# Fitting a nanobody to a sugar phosphotransferase helix

A small serine sits midway along a helical site on a Vibrionaceae protein-N(Pi)-phosphohistidine–sugar phosphotransferase, with hydrophobic neighbours and glutamates toward either end. This protein is the target, and the binder is a 121-residue nanobody. Every structure and binding outcome here is computed rather than measured.

Target sequence: MSNTQEMNEDFEKIIISIVSYSGEAKGYAYEALSLSEEGKFDEVDAMMEQCNVSVRKAHAVQTDLIRQEICGEKIVVSMIMVHAQDHLMTTLSERELIRKMIEQNRRLHRLEQALLNK

Starting nanobody: QVQLVETGGGLVQPGGSLRLSCTASGFKFSHFLMNWVRQAPGKGLEWLSSILQDGSYKLYADSVKGRFTISRDNAKNTLYLQMNSLQPDDTAVYFCAKGALVGKVEDLDYWGQGTQVTVSS

Computed backbone of the complex, before any changes:
């Protein structure tokens, strides 16, 4: 059943939590981007804060895994662990890019308002 | 404002099959990992299965692995559990639940009212 002696149900749940919190953060970030395209910038800030909360939760789970390794547990790297790290890393990168795109949309919105008021 | 509504329970004979549905509203369904959990009479809550936001990764408890299949349709805001080869020990109230399982099952804040599954001859 198990691929390794160190992989158990609790460990698997911990790993998937990183992927899940990363996915929540991505969802919030892309929703914020969509809201910025609609000019709803008050809602954008709330969405980006939820994104940050989910990122912090993913980091907290990752920190717990590192603590276990430091305490002398031999942890076999699994494909599930690699997948979880990939999700967290892509989420961090996408969040930063989305922040830049939201700022571009803010500037575009201001230009549109200035042109309509001419 | 989060609502989760389970349907599809009922009485079934040992070896039978049921398909449970959970319809979600009041939140962005596609943003969250979803879970199935059950509570047998006189027992605590038991986690059964989880599915990632896009359906690309699924987890199962050993007790149901190979018999149950979790799936989701994000366009319909619906979570599914296909249950095959049902046994009397599967008799329980089945709940769907929103969000990552970081700790204990009872720490989940959002779940439905449940649907009864009874496996009896």
């Amino acid at each position: 059943m198990s691929n390794t002696q160190e992989m158990n149900e609790d460990f698997e749940k911990i790993i998937i939590s990183i992927v899940s919190y990363s996915g929540e953060a991505k969802g919030y970030a892309y929703e914020a981007l969509s809201l910025s395209e609609e000019g709803k910038f008050d809602e954008v800030d709330a969405m980006m804060e939820q994104c940050n909360v989910s990122v912090r939760k993913a980091h907290a789970v990752q920190t717990d895994l590192i603590r276990q390794e430091i305490c002398g547990e031999k942890i076999v790297v699994s494909m599930i662990m690699v997948h979880a790290q990939d999700h967290l890393m892509t989420t961090l990168s996408e969040r930063e890019l989305i922040r830049k795109m939201i700022e571009q949309n803010r500037r575009l919105h201001r230009l549109e308002q200035a042109l309509l008021n001419k | 404002q989060v609502q989760l509504v389970e349907t599809g329970g009922g009485l079934v004979q040992p070896g039978g099959s049921l398909r449970l549905s959970c319809t979600a509203s009041g939140f962005k369904f596609s943003h969250f990992l979803m879970n199935w959990v059950r509570q047998a009479p006189g027992k605590g809550l038991e986690w059964l299965s989880s599915i990632l936001q896009d359906g690309s990764y699924k987890l199962y408890a050993d007790s149901v692995k190979g018999r149950f299949t979790i799936s989701r349709d994000n366009a319909k805001n619906t979570l599914y559990l296909q249950m095959n080869s049902l046994q009397p020990d599967d008799t329980a109230v089945y709940f769907c639940a929103k969000g990552a399982l970081v700790g204990k099952v009872e720490d989940l804040d959002y779940w439905g009212q449940g649907t009864q599954v009874t496996v009896s001859s």

Numbering runs sequentially along each chain, without an antibody scheme. Mutations are always in the nanobody, and each design is compared with its parent, the best design so far.

## F32E/L52K

What do new charges in CDR1 and CDR2 do? F32E/L52K is predicted to bind far more weakly, with no reliable pose. The parent's F32 rests against target E24 and Y28, and its L52 against target I16, V19 and S20. Repulsion from E24 or charge on that hydrophobic patch could be responsible.

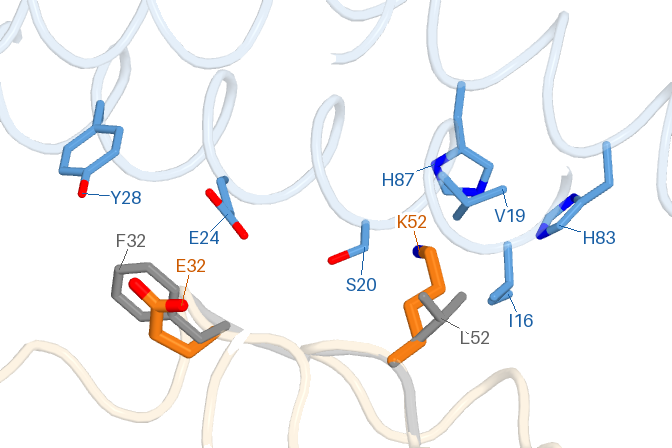
F32E/L52K overlaid on the parent's pose near target I16, V19, E24 and Y28, with old side chains gray, new ones orange and target residues blue. Throughout, dashed lines are the polar contacts of just the one model drawn; a bond that most other predictions lack is treated as absent in the text.

## L101S/V102Y

How does CDR3 take L101S/V102Y? Predicted binding weakens. Position 101 only grazes the target either way, while position 102 leaves target Y21 for I14, V61 and a hydrogen bond to D64. The pose shifts, perhaps to accommodate the larger ring.

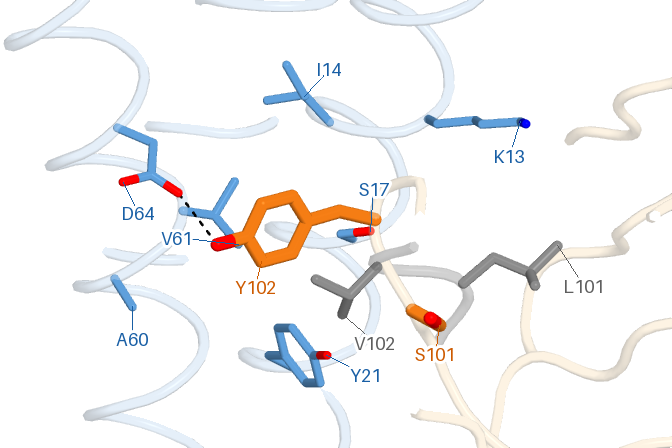
L101S/V102Y near target I14, Y21, V61 and D64.

## K28N/L52T

What comes of smaller polar residues in CDR1 and CDR2? K28N/L52T leaves predicted binding about the same and is not kept. Position 28 lets go of target E31, and T52 retains target I16 and V19 but loses S20, suggesting that both lost contacts are dispensable.

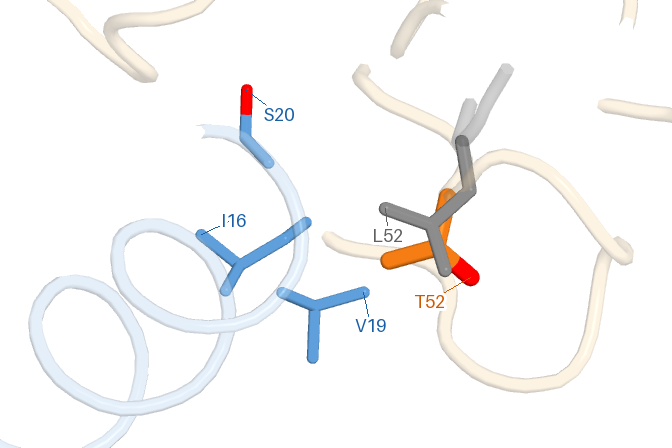
L52T beside target I16, V19 and S20.

## F32M/V102A

How does F32M/V102A fare? It is predicted to bind much more weakly and cannot be placed reliably. Removing the ring that meets target E24 and Y28 while trimming the valine against target Y21 may cost too much packing.

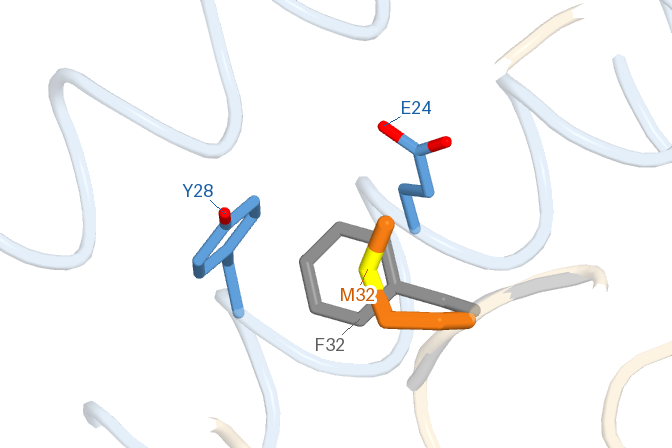
F32M overlaid on the parent's pose beside target E24 and Y28.

## F32H

And F32H alone? Predicted affinity is essentially unchanged, so the parent stays. Histidine hydrogen-bonds to target E24 and Y28, perhaps compensating for lost packing on Y28. Meanwhile, binder V102 trades target Y21 for K13 and a backbone hydrogen bond to S17.

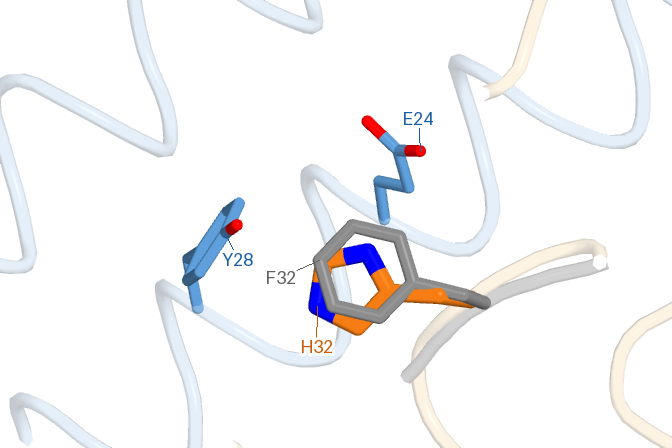
F32H beside target E24 and Y28.

## L52F/Q53N

What happens when one CDR2 residue grows and its neighbour shortens? L52F/Q53N brings a large predicted loss and an uncertain pose. Phenylalanine may crowd target I16, V19 and S20, or asparagine may fall short of the S20 backbone, to which glutamine hydrogen-bonds.

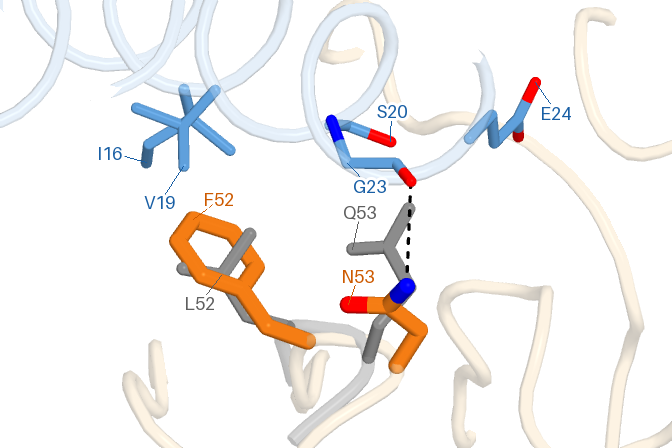
L52F/Q53N near target I16, V19, S20 and G23.

## K28I/H31Q

How does CDR1 respond to K28I/H31Q? The design is predicted to bind more weakly. Both original residues touch target E31, and binder H31 also lies against target G27, hydrogen-bonding to its backbone. Losing the ring may matter, but no dependable pose shows why.

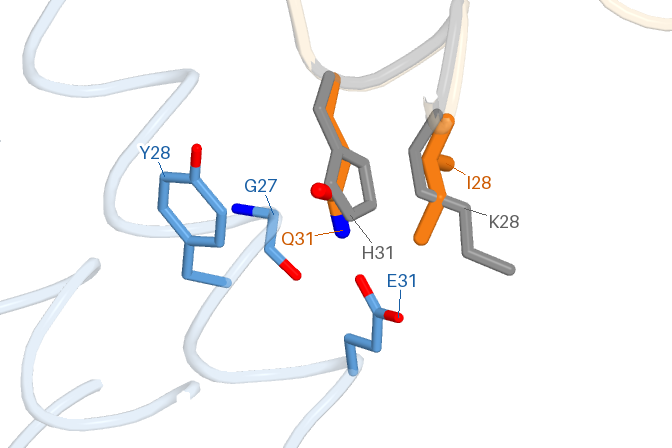
K28I/H31Q overlaid on the parent's pose near target G27, Y28 and E31.

## F32R/Y57W

What about arginine in CDR1 with tryptophan in CDR2? F32R/Y57W is predicted to bind about as tightly as the parent, which stays. R32 forms a salt bridge with target E24, and W57 adds target I15 and V19 to I16 and I80. The contacts do not explain the lack of gain.

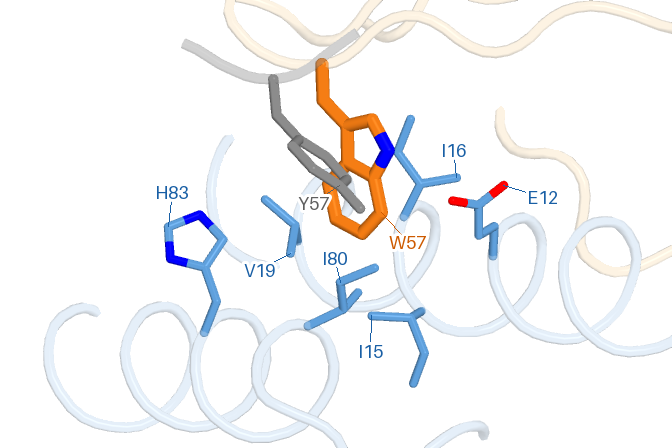
Y57W among target I15, I16, V19 and I80.

## L33N

Does polarity matter at CDR1 position 33? L33N is predicted to bind more weakly. Both side chains touch target S20, and binder V102 gains target S17, so lost contacts are no explanation. Burying an amide without a hydrogen-bond partner may be the cost.

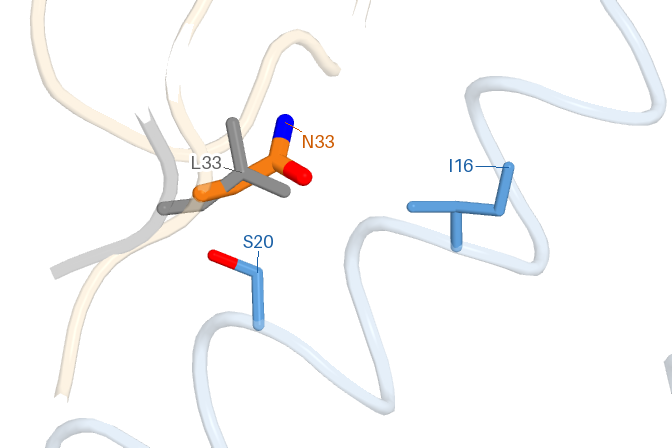
L33N near target I16 and S20.

## L33W/A100W

What do tryptophans in CDR1 and CDR3 bring? Predicted affinity falls sharply with L33W/A100W, and the pose is unresolved. Binder L33 and A100 sit against target S20 and Y21 respectively, where such large rings may not fit.

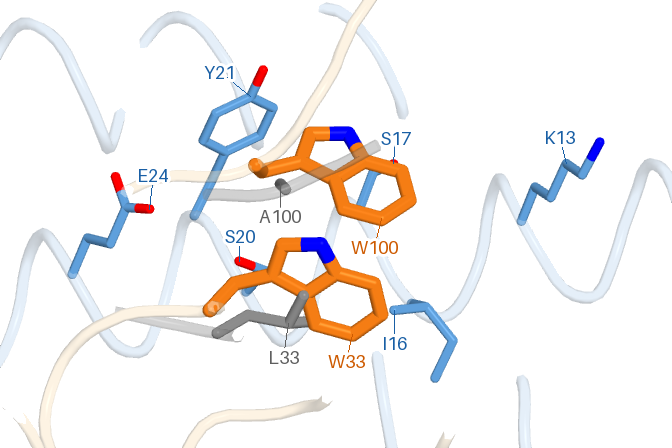
L33W/A100W near target S17, S20 and Y21.

## L33Q/A100K

And flexible polar residues at those positions? L33Q/A100K is expected to bind more weakly than the parent. No trustworthy pose emerges, but an amide and a charge may be costly to bury against target S20 and Y21.

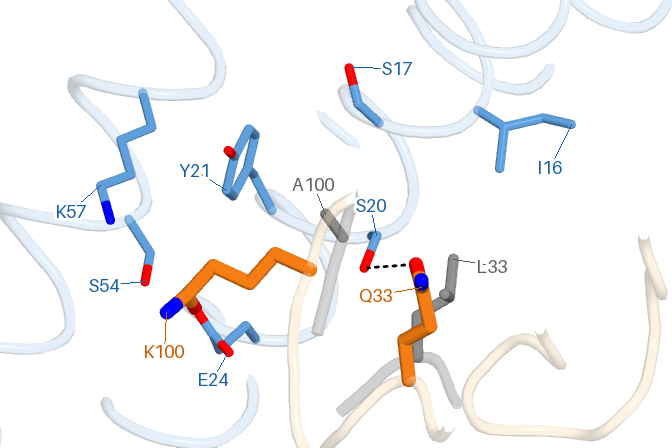
L33Q/A100K near target S20, Y21 and E24.

## F29L/H31Y

Where does F29L/H31Y in CDR1 lead? It is predicted to bind more tightly and becomes the parent. Position 29 has no lasting target contact either way. Y31 still covers target G27 and E31, with its hydrogen bond now going to E31. The larger ring may suit the surface glycine leaves open, though neither mutation is isolated. Elsewhere, binder Y57 gains target E12, binder K28 loses target E31, and binder V102 moves from target Y21 to K13.

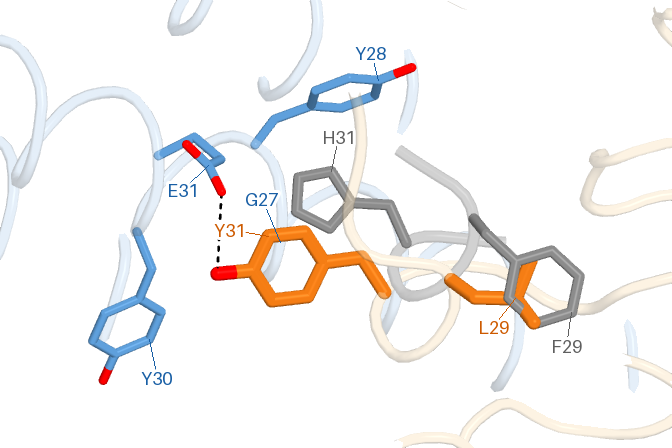
F29L/H31Y near target G27, Y28 and E31.

## Y57S/A100I

What if CDR2 loses bulk while CDR3 gains it? Y57S/A100I is predicted to bind far more weakly, without a clear pose. Serine probably cannot replace tyrosine's hydrogen bond to target E12 or its packing on I16 and I80, while isoleucine may crowd target S20 and Y21.

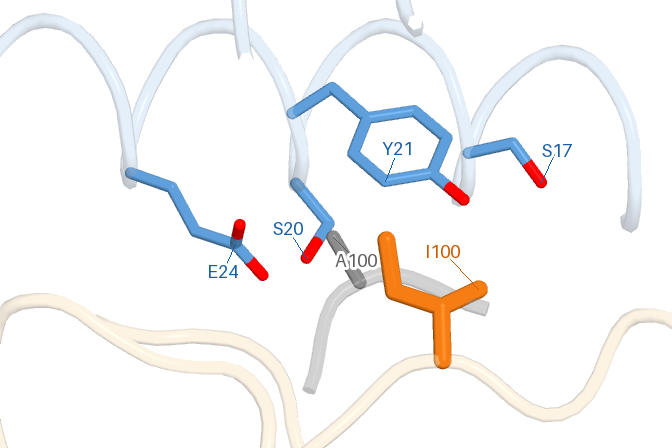
A100I near target S20 and Y21.

## Y57L

How does Y57L compare? Modelled binding is weaker. Leucine keeps target I16 but loses I80 and E12, including the hydrogen bond, which suggests that hydrophobicity without the ring's reach is insufficient.

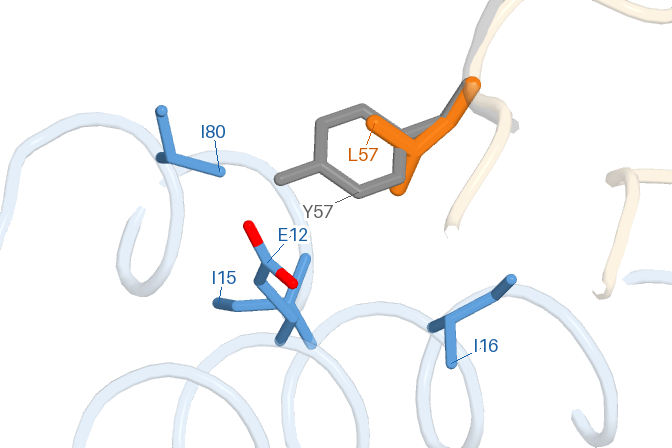
Y57L near target E12, I16 and I80.

## L59K/L101Y

What follows from replacing leucines in CDR2 and CDR3? L59K/L101Y tightens predicted binding and is carried forward. Position 59 exchanges packing on target E12 and I16 for a salt bridge with E9. Position 101, previously just brushing target Y21, now lies against K13, I14 and S17. Binder D62 also no longer sits near the like-charged target E9, while binder L52 loses target I16. Better charge pairing, broader packing or both could account for the gain.

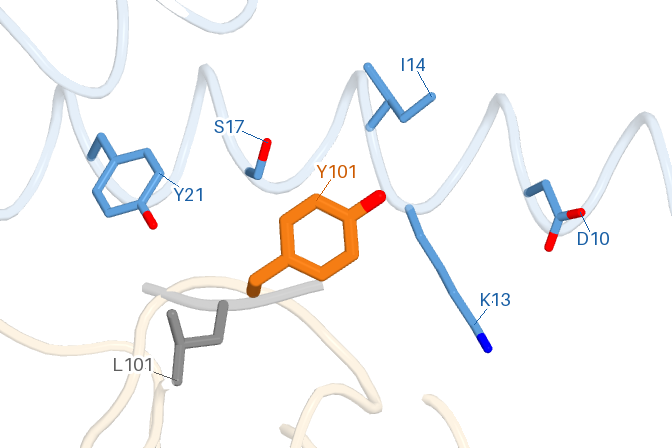
L101Y beside target K13, I14 and S17.

## Q53S/Y57R

How does CDR2 handle Q53S/Y57R? Much weaker binding is predicted, with no credible placement. Serine may not reach the backbone of target S20 as glutamine does. Arginine could pair with target E12, but may replace tyrosine's ring poorly against target I16.

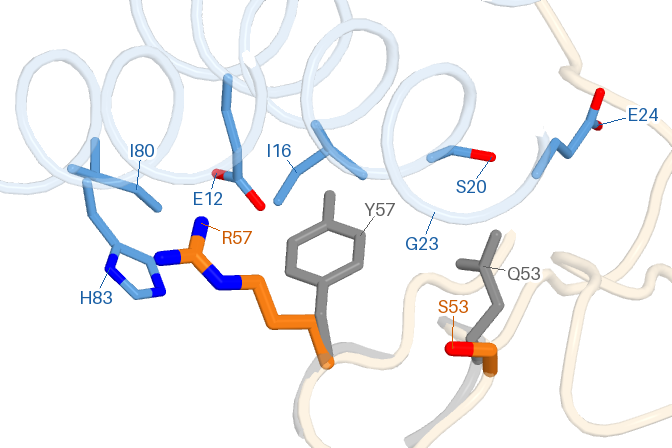
Q53S/Y57R overlaid on the parent's pose near target E12, I16 and S20.

## Y31F

What does removing a hydroxyl from CDR1 do? Y31F is predicted to bind more tightly and is kept. Hydrogen bonds to target E31 and the G27 backbone disappear, but the ring now covers G27, Y28 and E31, and a backbone-to-backbone hydrogen bond forms with target E24. Ring fit seems to matter more than the hydroxyl.

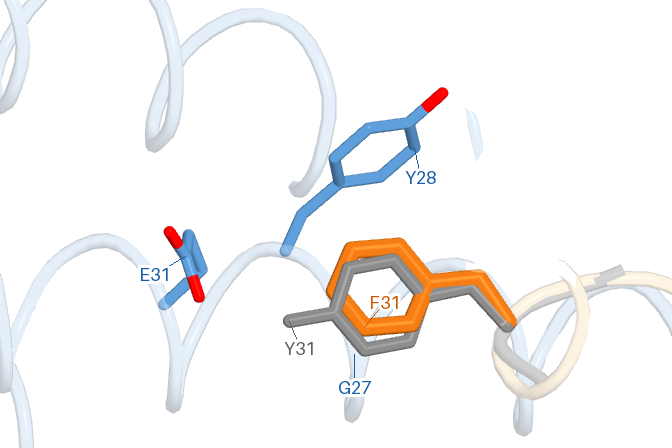
Y31F beside target G27, Y28 and E31.

## F29L/H31F/L59K/L101Y

The best design overall carries these mutations and is predicted to bind far more tightly than the start, with moderate confidence in its modelled interface.

Final nanobody: QVQLVETGGGLVQPGGSLRLSCTASGFKLSFFLMNWVRQAPGKGLEWLSSILQDGSYKKYADSVKGRFTISRDNAKNTLYLQMNSLQPDDTAVYFCAKGAYVGKVEDLDYWGQGTQVTVSS

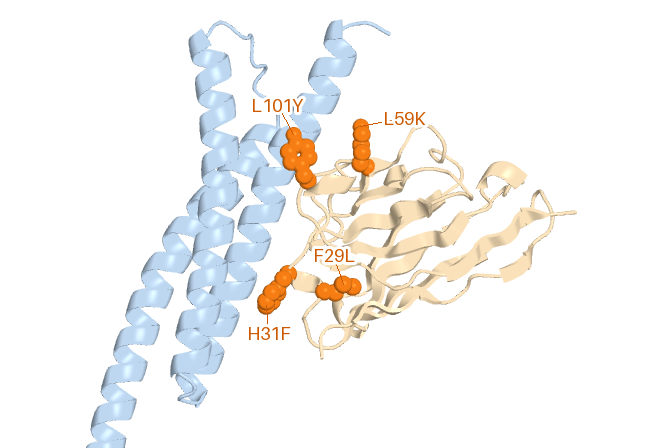
The final complex, with the target pale blue, the nanobody pale orange and the mutated side chains as orange spheres.

## What this target wants from a binder

In CDR1, the predictions favor a nonpolar aromatic ring at position 31, over target G27 and Y28. Position 32 accepts phenylalanine or histidine against target E24 and Y28, and position 33 prefers leucine to asparagine against target S20.

In CDR2, they favor retaining a modestly sized residue at 52 beside target V19, glutamine at 53 to reach the target's S20 backbone, and a large aromatic at 57 over target I16. Lysine at 59 and tyrosine at CDR3 position 101 are favored as a pair. In the final model, the lysine's salt bridge goes to target E12 and the tyrosine rests on target S17. Binder A100, against target Y21, and binder V102, against target K13 and I16, appear best left alone.

The predictions argue against losing the ring at binder position 57. They also caution against enlarging 100, placing lysine or phenylalanine at 52, shortening 53, or putting glutamate or methionine at 32, although these warnings rest only on paired mutations.